Designing a minibinder for a SnoaL-like protein

The site on this SnoaL-like domain-containing protein from Actinomycetes mixes aromatic and aliphatic side chains with charged groups and exposed backbone. A binder has to cover the oily surfaces while leaving the polar groups a partner or access to water. Here the candidate is a 72-residue, three-helix minibinder. All structures and binding outcomes are computational estimates, and none has been measured.

Target: MTPSEIFDSMRARWLANLPTCEADSLADDVVIETPFAAPGRPTRTEGKQRVLEYTQAGRAVFPVRFDDCRNVVVHETADPEVIVVEYELVGTHTATGVTASAPFIGVLRTRDGKLAHWREYQHTLAIAQAVGQA

Starting binder: MSEEERKEQERLRREMYRVIAEMEEYLAKGVGYSEEVIAGARKALELLKKMTPEDFEEFAKILIIMAMNNII

A model of the two together, with the target as the first chain:
């Protein structure tokens, strides 16, 4: 799979309310990074098994449905195995029907057609302000 | 606060208790969520007691953003 095809698979899984990753798409030594992760969350997760477990845990806990992943812009780089993706997730809190959206940037690297590295820059300012840490 | 607003607050509190309980379950399995993250979620639950009706919508929006940031 190309980097863009791997992102399209991640996007399709989000919109199907599935965990972000499936085993067949991951390199054995895959790395996920979240440099802006909230305090107490890991900023780096290494290895296929841990990545599968963490992405499953994240989907299982929150009563939120993702309705759209829109405004997708793929920036190809000089390395054909690396892209930068801009996108916006749209979600609904299922109990109240309230909706919200947030913008993201991800840097995606493949190796041998599998995800080797995903670095996601997340929107954490609103969370920090809500809990009194900003 | 009206009775409808009070019922909504109670519903959100029950939901947050369920979220925290599931986080604790994943922590016990060693596959997510630190004690620090769970303590932060409990603090947010206590703040929910003091929210105005306008704050309920903001609370839900923050929960949505948290969900987006935890699919990784």
């Amino acid at each position: 799979m190309t980097p863009s095809e791997i992102f399209d698979s991640m996007r399709a899984r989000w919109l199907a309310n599935l965990p972000t990753c499936e085993a067949d798409s991951l390199a054995d030594d895959v790395v996920i990074e979240t440099p802006f992760a909230a305090p107490g969350r890991p900023t780096r997760t290494e290895g296929k098994q841990r990545v599968l477990e963490y992405t499953q845990a994240g989907r299982a806990v929150f009563p939120v449905r993702f309705d759209d992943c829109r405004n997708v812009v793929v920036h190809e780089t000089a390395d054909p195995e690396v892209i930068v993706v801009e996108y916006e997730l749209v979600g609904t809190h299922t109990a109240t029907g309230v909706t919200a959206s947030a913008p993201f940037i991800g840097v995606l690297r493949t190796r041998d057609g599998k995800l080797a590295h995903w670095r996601e820059y997340q929107h954490t300012l609103a969370i920090a302000q809500a809990v009194g840490q900003a | 606060m009206s009775e409808e607003e009070r019922k909504e607050q109670e519903r959100l509190r029950r939901e947050m208790y369920r979220v925290i309980a599931e986080m604790e379950e994943y922590l016990a399995k060693g596959v997510g969520y630190s004690e620090e993250v769970i303590a932060g979620a409990r603090k947010a639950l206590e703040l929910l007691k003091k929210m105005t009706p306008e704050d309920f919508e903001e609370f839900a929006k923050i929960l949505i953003i948290m969900a987006m940031n935890n699919i990784i």

Each step mutates the baseline, meaning the best binder so far, and is compared with it.

Is predicted binding better after M68R? No, it is far worse. Binder Met68, on the third helix, nestles among target Phe66, Leu89, Val90, Ser101 and Phe104. The arginine variant cannot be placed reliably, plausibly because this largely nonpolar pocket is a poor home for a charge.

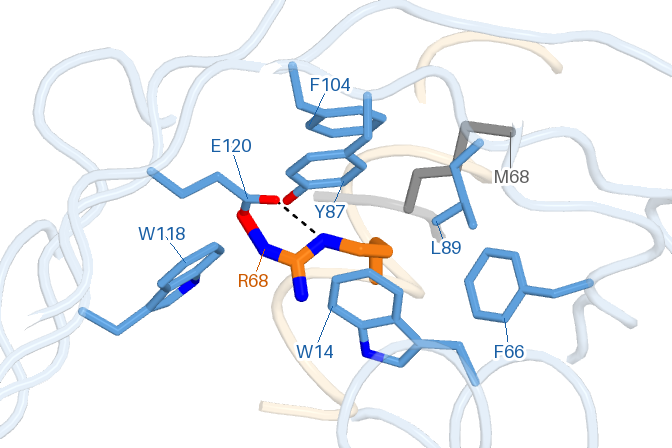
M68R near target Phe66, Leu89 and Phe104, with the old side chain gray, the new one orange and target residues blue. In every panel, a dashed line is a polar contact in that particular model; the text counts only contacts that most of the models share.

Should N69S be avoided? Yes, modelled binding drops sharply. Binder Asn69 hydrogen-bonds to target Gln122 through its backbone and to the backbone of target His123 through its side chain. Serine may be too short for the latter bond, though no dependable structure emerges to confirm this.

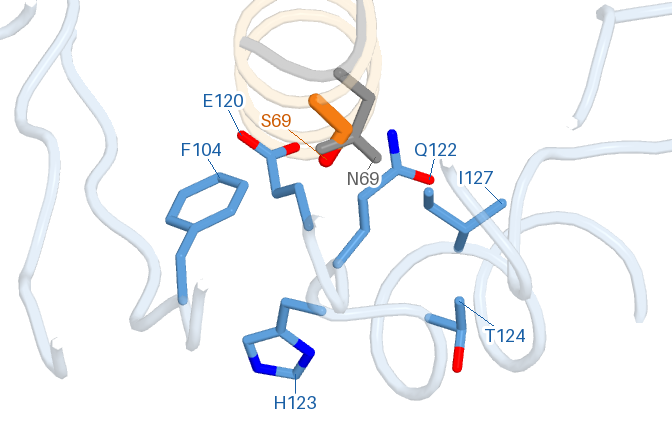
N69S beside target Gln122 and His123.

Does pairing A67V with N69L cost anything in predicted binding? Yes, it weakens. Valine keeps the alanine's contacts with target Phe62 and Val64 and adds Gly58, Arg59 and Phe66. Leucine touches target Phe104 and Gln122 without the asparagine's hydrogen bonds, and the binder shifts. Crowding, lost bonds or both could be responsible.

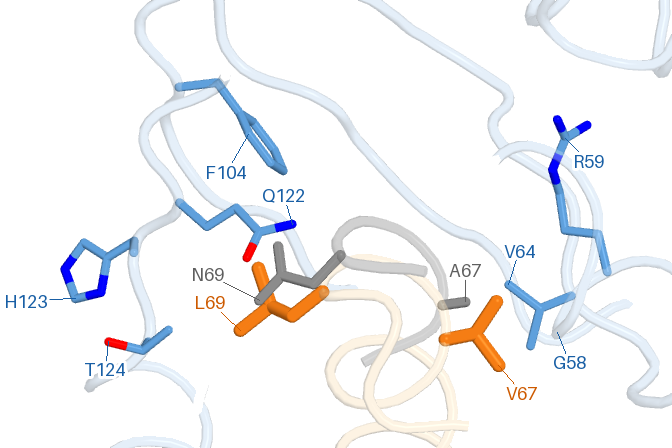
A67V and N69L among target Gly58, Val64, Phe104 and Gln122.

Does the variant with E15D and I72K lose affinity? Yes, computed affinity falls, and its placement is uncertain. In the baseline, binder Glu15 hydrogen-bonds to target His93, while the terminal Ile72 lies against target residues including Ile32 and Trp118. A shorter acid or a charge in that partly oily recess might explain the loss.

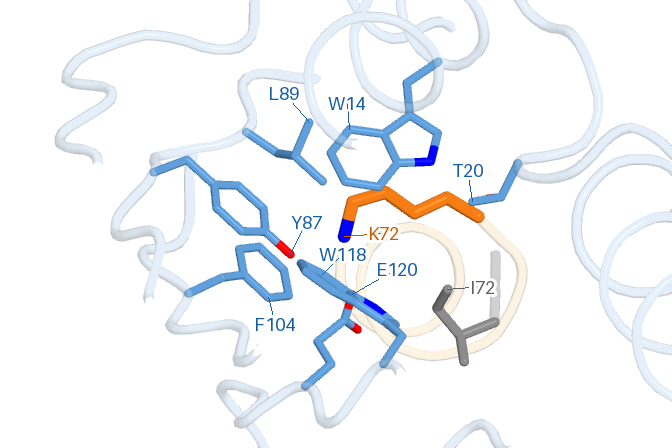
I72K, overlaid on the earlier pose, near target Trp14, Trp118 and Glu120.

Is binding expected to be better after S34A and V37I? Yes, far better, and this becomes the baseline. Previously, binder Ser34 hydrogen-bonds to the backbone of target Gly40, and binder Val37 touches target Gly40 and Arg41. Now the binder shifts: isoleucine rests on target Val61 and Phe62, and alanine grazes Val61. Binder Tyr17 reaches target Ala130, Gln133 and Ala134, while binder Glu15 leaves target Pro63 and His93. Better nonpolar packing probably helps, but neither mutation can be credited alone.

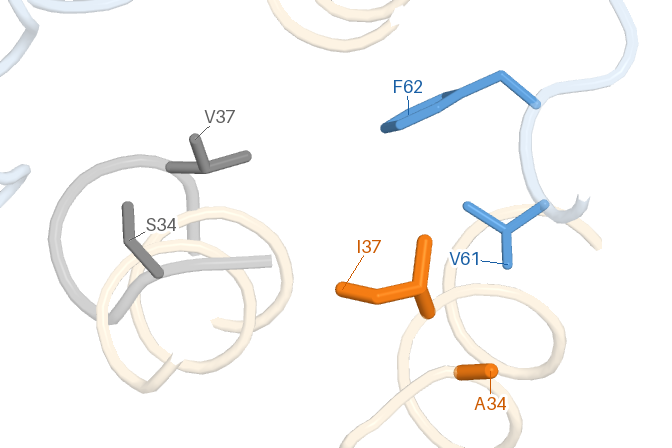
S34A and V37I by target Val61 and Phe62, with the old binder overlaid on the new pose.

Should L27P be avoided? Not necessarily; it is predicted to be neutral, and the baseline stays. Binder Leu27, in the first helix, leans on target Arg41 and Phe62, whereas proline makes no lasting contact. Gains elsewhere, such as binder Lys29 against target Tyr54, may compensate.

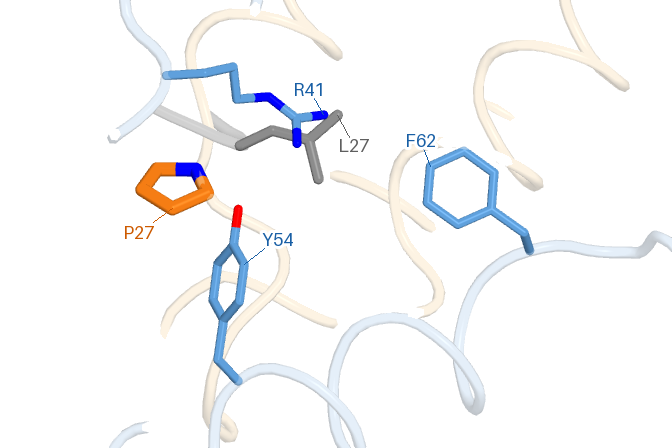
L27P near target Arg41, Tyr54 and Phe62.

Does R18K cost anything in binding? No, predicted binding improves, and lysine joins the baseline. Both side chains only brush target Ala134, so the local contact does not explain the gain. Elsewhere contacts are traded, with binder Met66 gaining target Ile127 and binder Ile37 losing target Phe62.

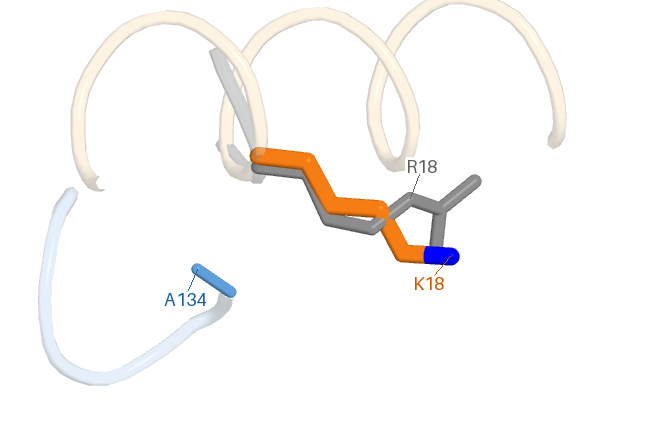
R18K beside target Ala134.

Does the K18G variant lose affinity? No, modelled affinity is preserved, though without a gain lysine stays. Glycine also just skims target Ala134, suggesting that the lysine side chain supplies little direct grip.

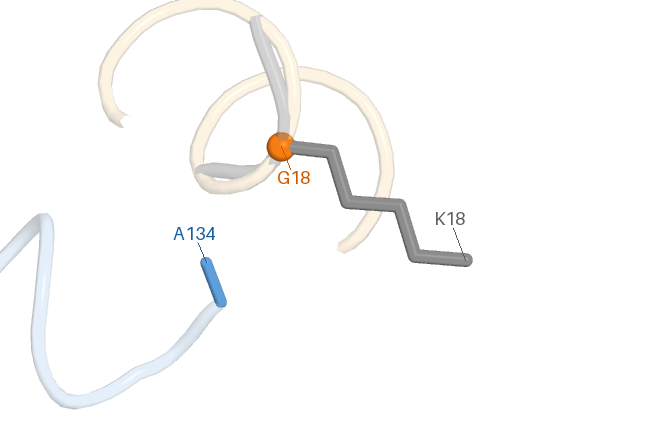
K18G beside target Ala134.

Is computed binding better after V31P? It is about the same, so valine remains. In this binder loop, proline keeps the contacts with target Glu53 and Tyr54 but loses Ala57, while binder Ile37 regains target Phe62. Loops often accommodate proline's constrained backbone, which may apply here.

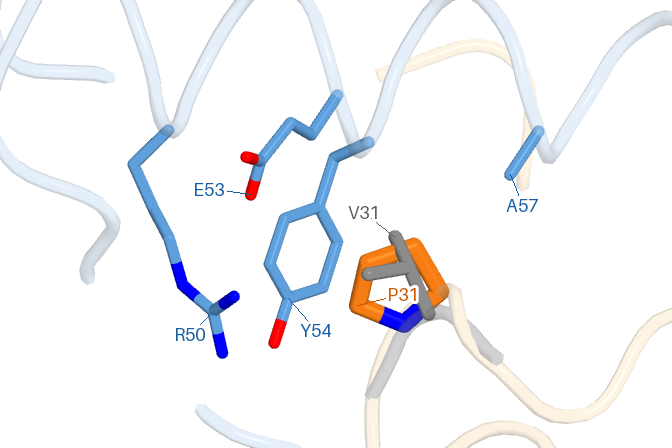
V31P near target Glu53, Tyr54 and Ala57.

Should M66Y with I71Y be avoided? Yes, predicted binding falls steeply. Binder Tyr66 touches target Phe62 and Ile127, as methionine does. Binder Tyr71 adds a hydrogen bond to target Arg59 but loses the isoleucine's contact with target Trp14. The rings may be too bulky, although their effects cannot be separated.

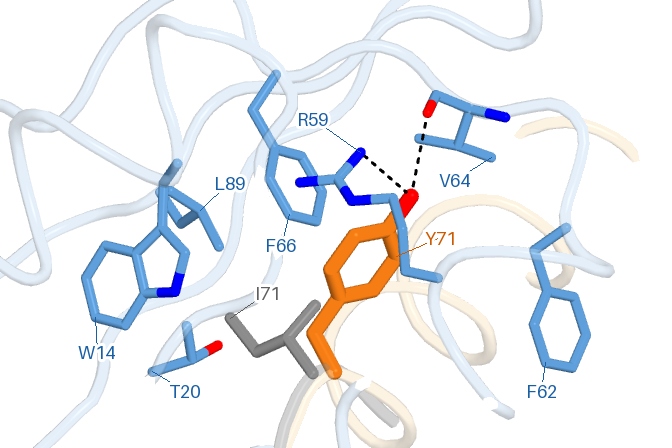
I71Y among target Trp14, Thr20, Arg59 and Phe66.

Do M66Q and N70I together cost any binding? Yes, the prediction worsens. Glutamine keeps target Phe62 but lets go of Ile127. Isoleucine touches target Gly58 and Phe62, yet cannot reproduce the hydrogen bond from binder Asn70 to target Arg41. The original arrangement of oily and polar side chains seems the better match.

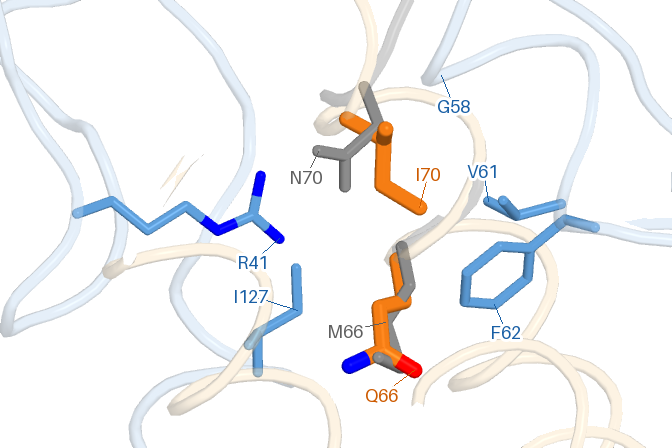
M66Q and N70I near target Arg41, Phe62 and Ile127.

Does the variant with L48F and K61R lose affinity? Yes, it is expected to bind less well. Phenylalanine settles against target Thr96, which leucine hardly reaches, and arginine touches target Ala100 just as lysine does. Binder Ile72 loses target Thr34, but these small differences offer no clear explanation.

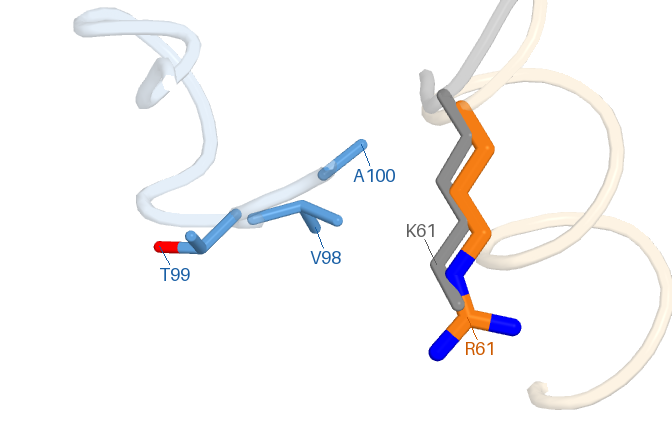
K61R beside target Val98, Thr99 and Ala100.

Is binding better after A67M and I71H? No, it is predicted to be much worse. Methionine trades the alanine's contact with target Phe62 for Pro63. Histidine leaves target Arg59, reaches Phe62, Leu89 and Phe104, and hydrogen-bonds to target Glu120. New contacts need not mean a better fit. Binder position 67 may lack room, but both of its enlargements come with a second mutation.

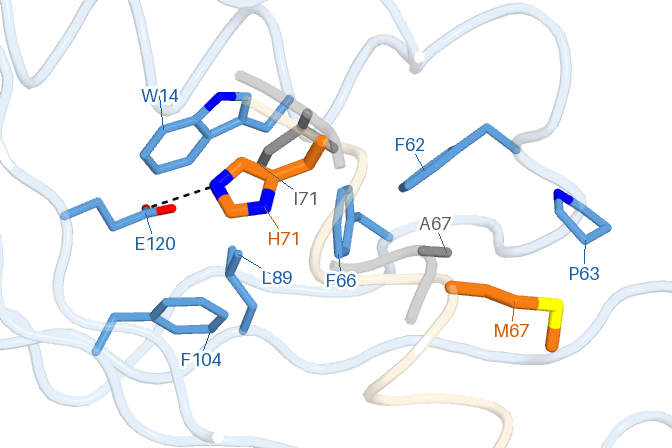
A67M and I71H among target Phe62, Pro63, Phe104 and Glu120.

Should I71E be avoided? Not necessarily; computed binding is about level, and isoleucine stays. Glutamate retains packing with target Trp14 and Phe66 and the backbone hydrogen bond to target Thr20. Its new hydrogen bonds to target Trp14 and Thr20 may offset repulsion from the nearby target Glu120.

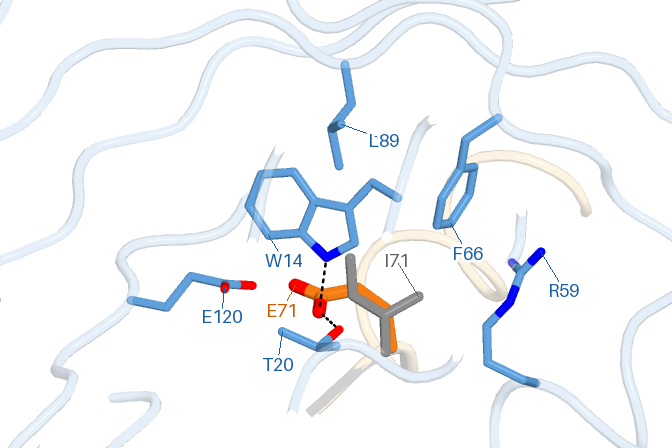
I71E near target Trp14, Thr20 and Glu120.

Does combining E35D, A41N and F56V cost anything? No, modelled binding gains, and all three enter the baseline. Binder Ala41 scarcely meets the target, whereas asparagine hydrogen-bonds to the backbone of target Val61 and lies against Phe62 and Pro63. Neither acid at binder position 35 makes a stable contact, and binder Val56 keeps target Thr96 while losing Val98. The asparagine is a plausible contributor, but no step isolates it.

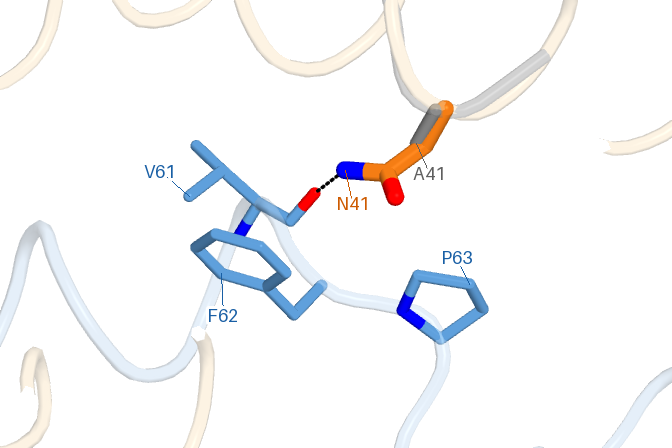
A41N beside target Val61, Phe62 and Pro63.

Does the variant with A28R and I64F lose affinity? Yes, the predicted loss is large. Arginine keeps the alanine's contacts with target Gly40 and Arg41. Binder Ile64 spreads across the target's strands, while phenylalanine gives up target Thr92, His93, Val98 and Thr99 for Val90 and Ser101. A flat ring may fit there less well than a branched chain, though the arginine could also matter.

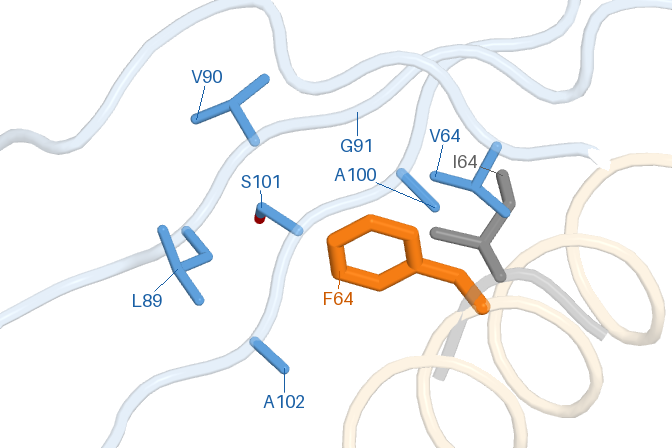
I64F among target Val64, Val90, Gly91 and Ala100.

Is predicted binding better after K61F? No, it is essentially unchanged, so lysine stays. Phenylalanine keeps target Ala100 and adds His123 and Ala126, but the extra contact brings no evident benefit.

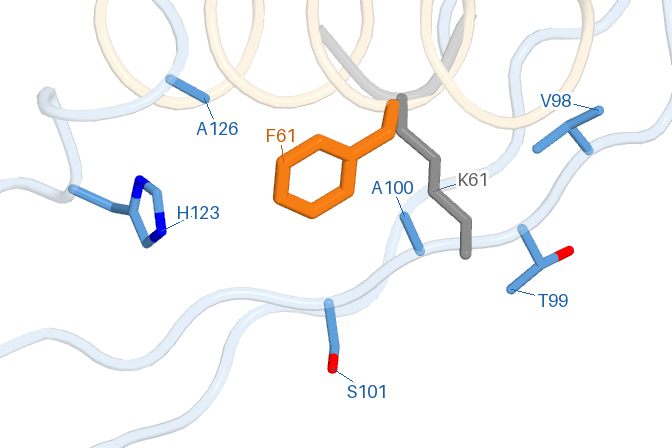
K61F near target Ala100, His123 and Ala126.

The best design overall carries R18K, S34A, E35D, V37I, A41N and F56V. It is predicted to bind far better than the start, with a confidently modelled interface.

Final binder: MSEEERKEQERLRREMYKVIAEMEEYLAKGVGYADEIIAGNRKALELLKKMTPEDVEEFAKILIIMAMNNII

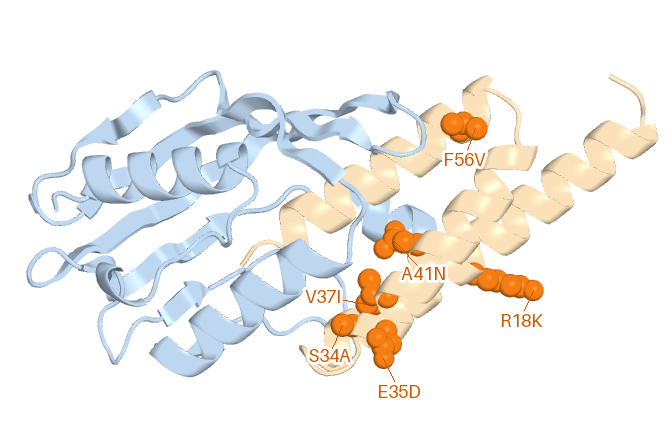
The final complex, with the target pale blue, the binder pale orange and side chains that differ from the start as orange spheres.

For this target, the predictions favor a nonpolar face on the binder's third helix: branched Ile64 on the target's strands, Met66 and small Ala67 beside target Phe62, and Met68 in the pocket by target Phe66 and Phe104. Next to these, binder Asn69 and Asn70 supply hydrogen bonds, and Ile72 tucks against target Ile32. On the second helix, the favored combination includes binder Ala34, Ile37 and Asn41, with the latter two covering target Val61 and Phe62.

Binder positions 18, 27, 31, 61 and 71 each tolerate a quite different side chain. The clearest things to avoid, by these predictions, are arginine at binder position 68 and serine at 69. Paired mutations also argue, less conclusively, against extra bulk at 64, 66, 67 and 71, glutamine at 66, lysine at 72, and oily replacements for the hydrogen-bonding Asn69 and Asn70.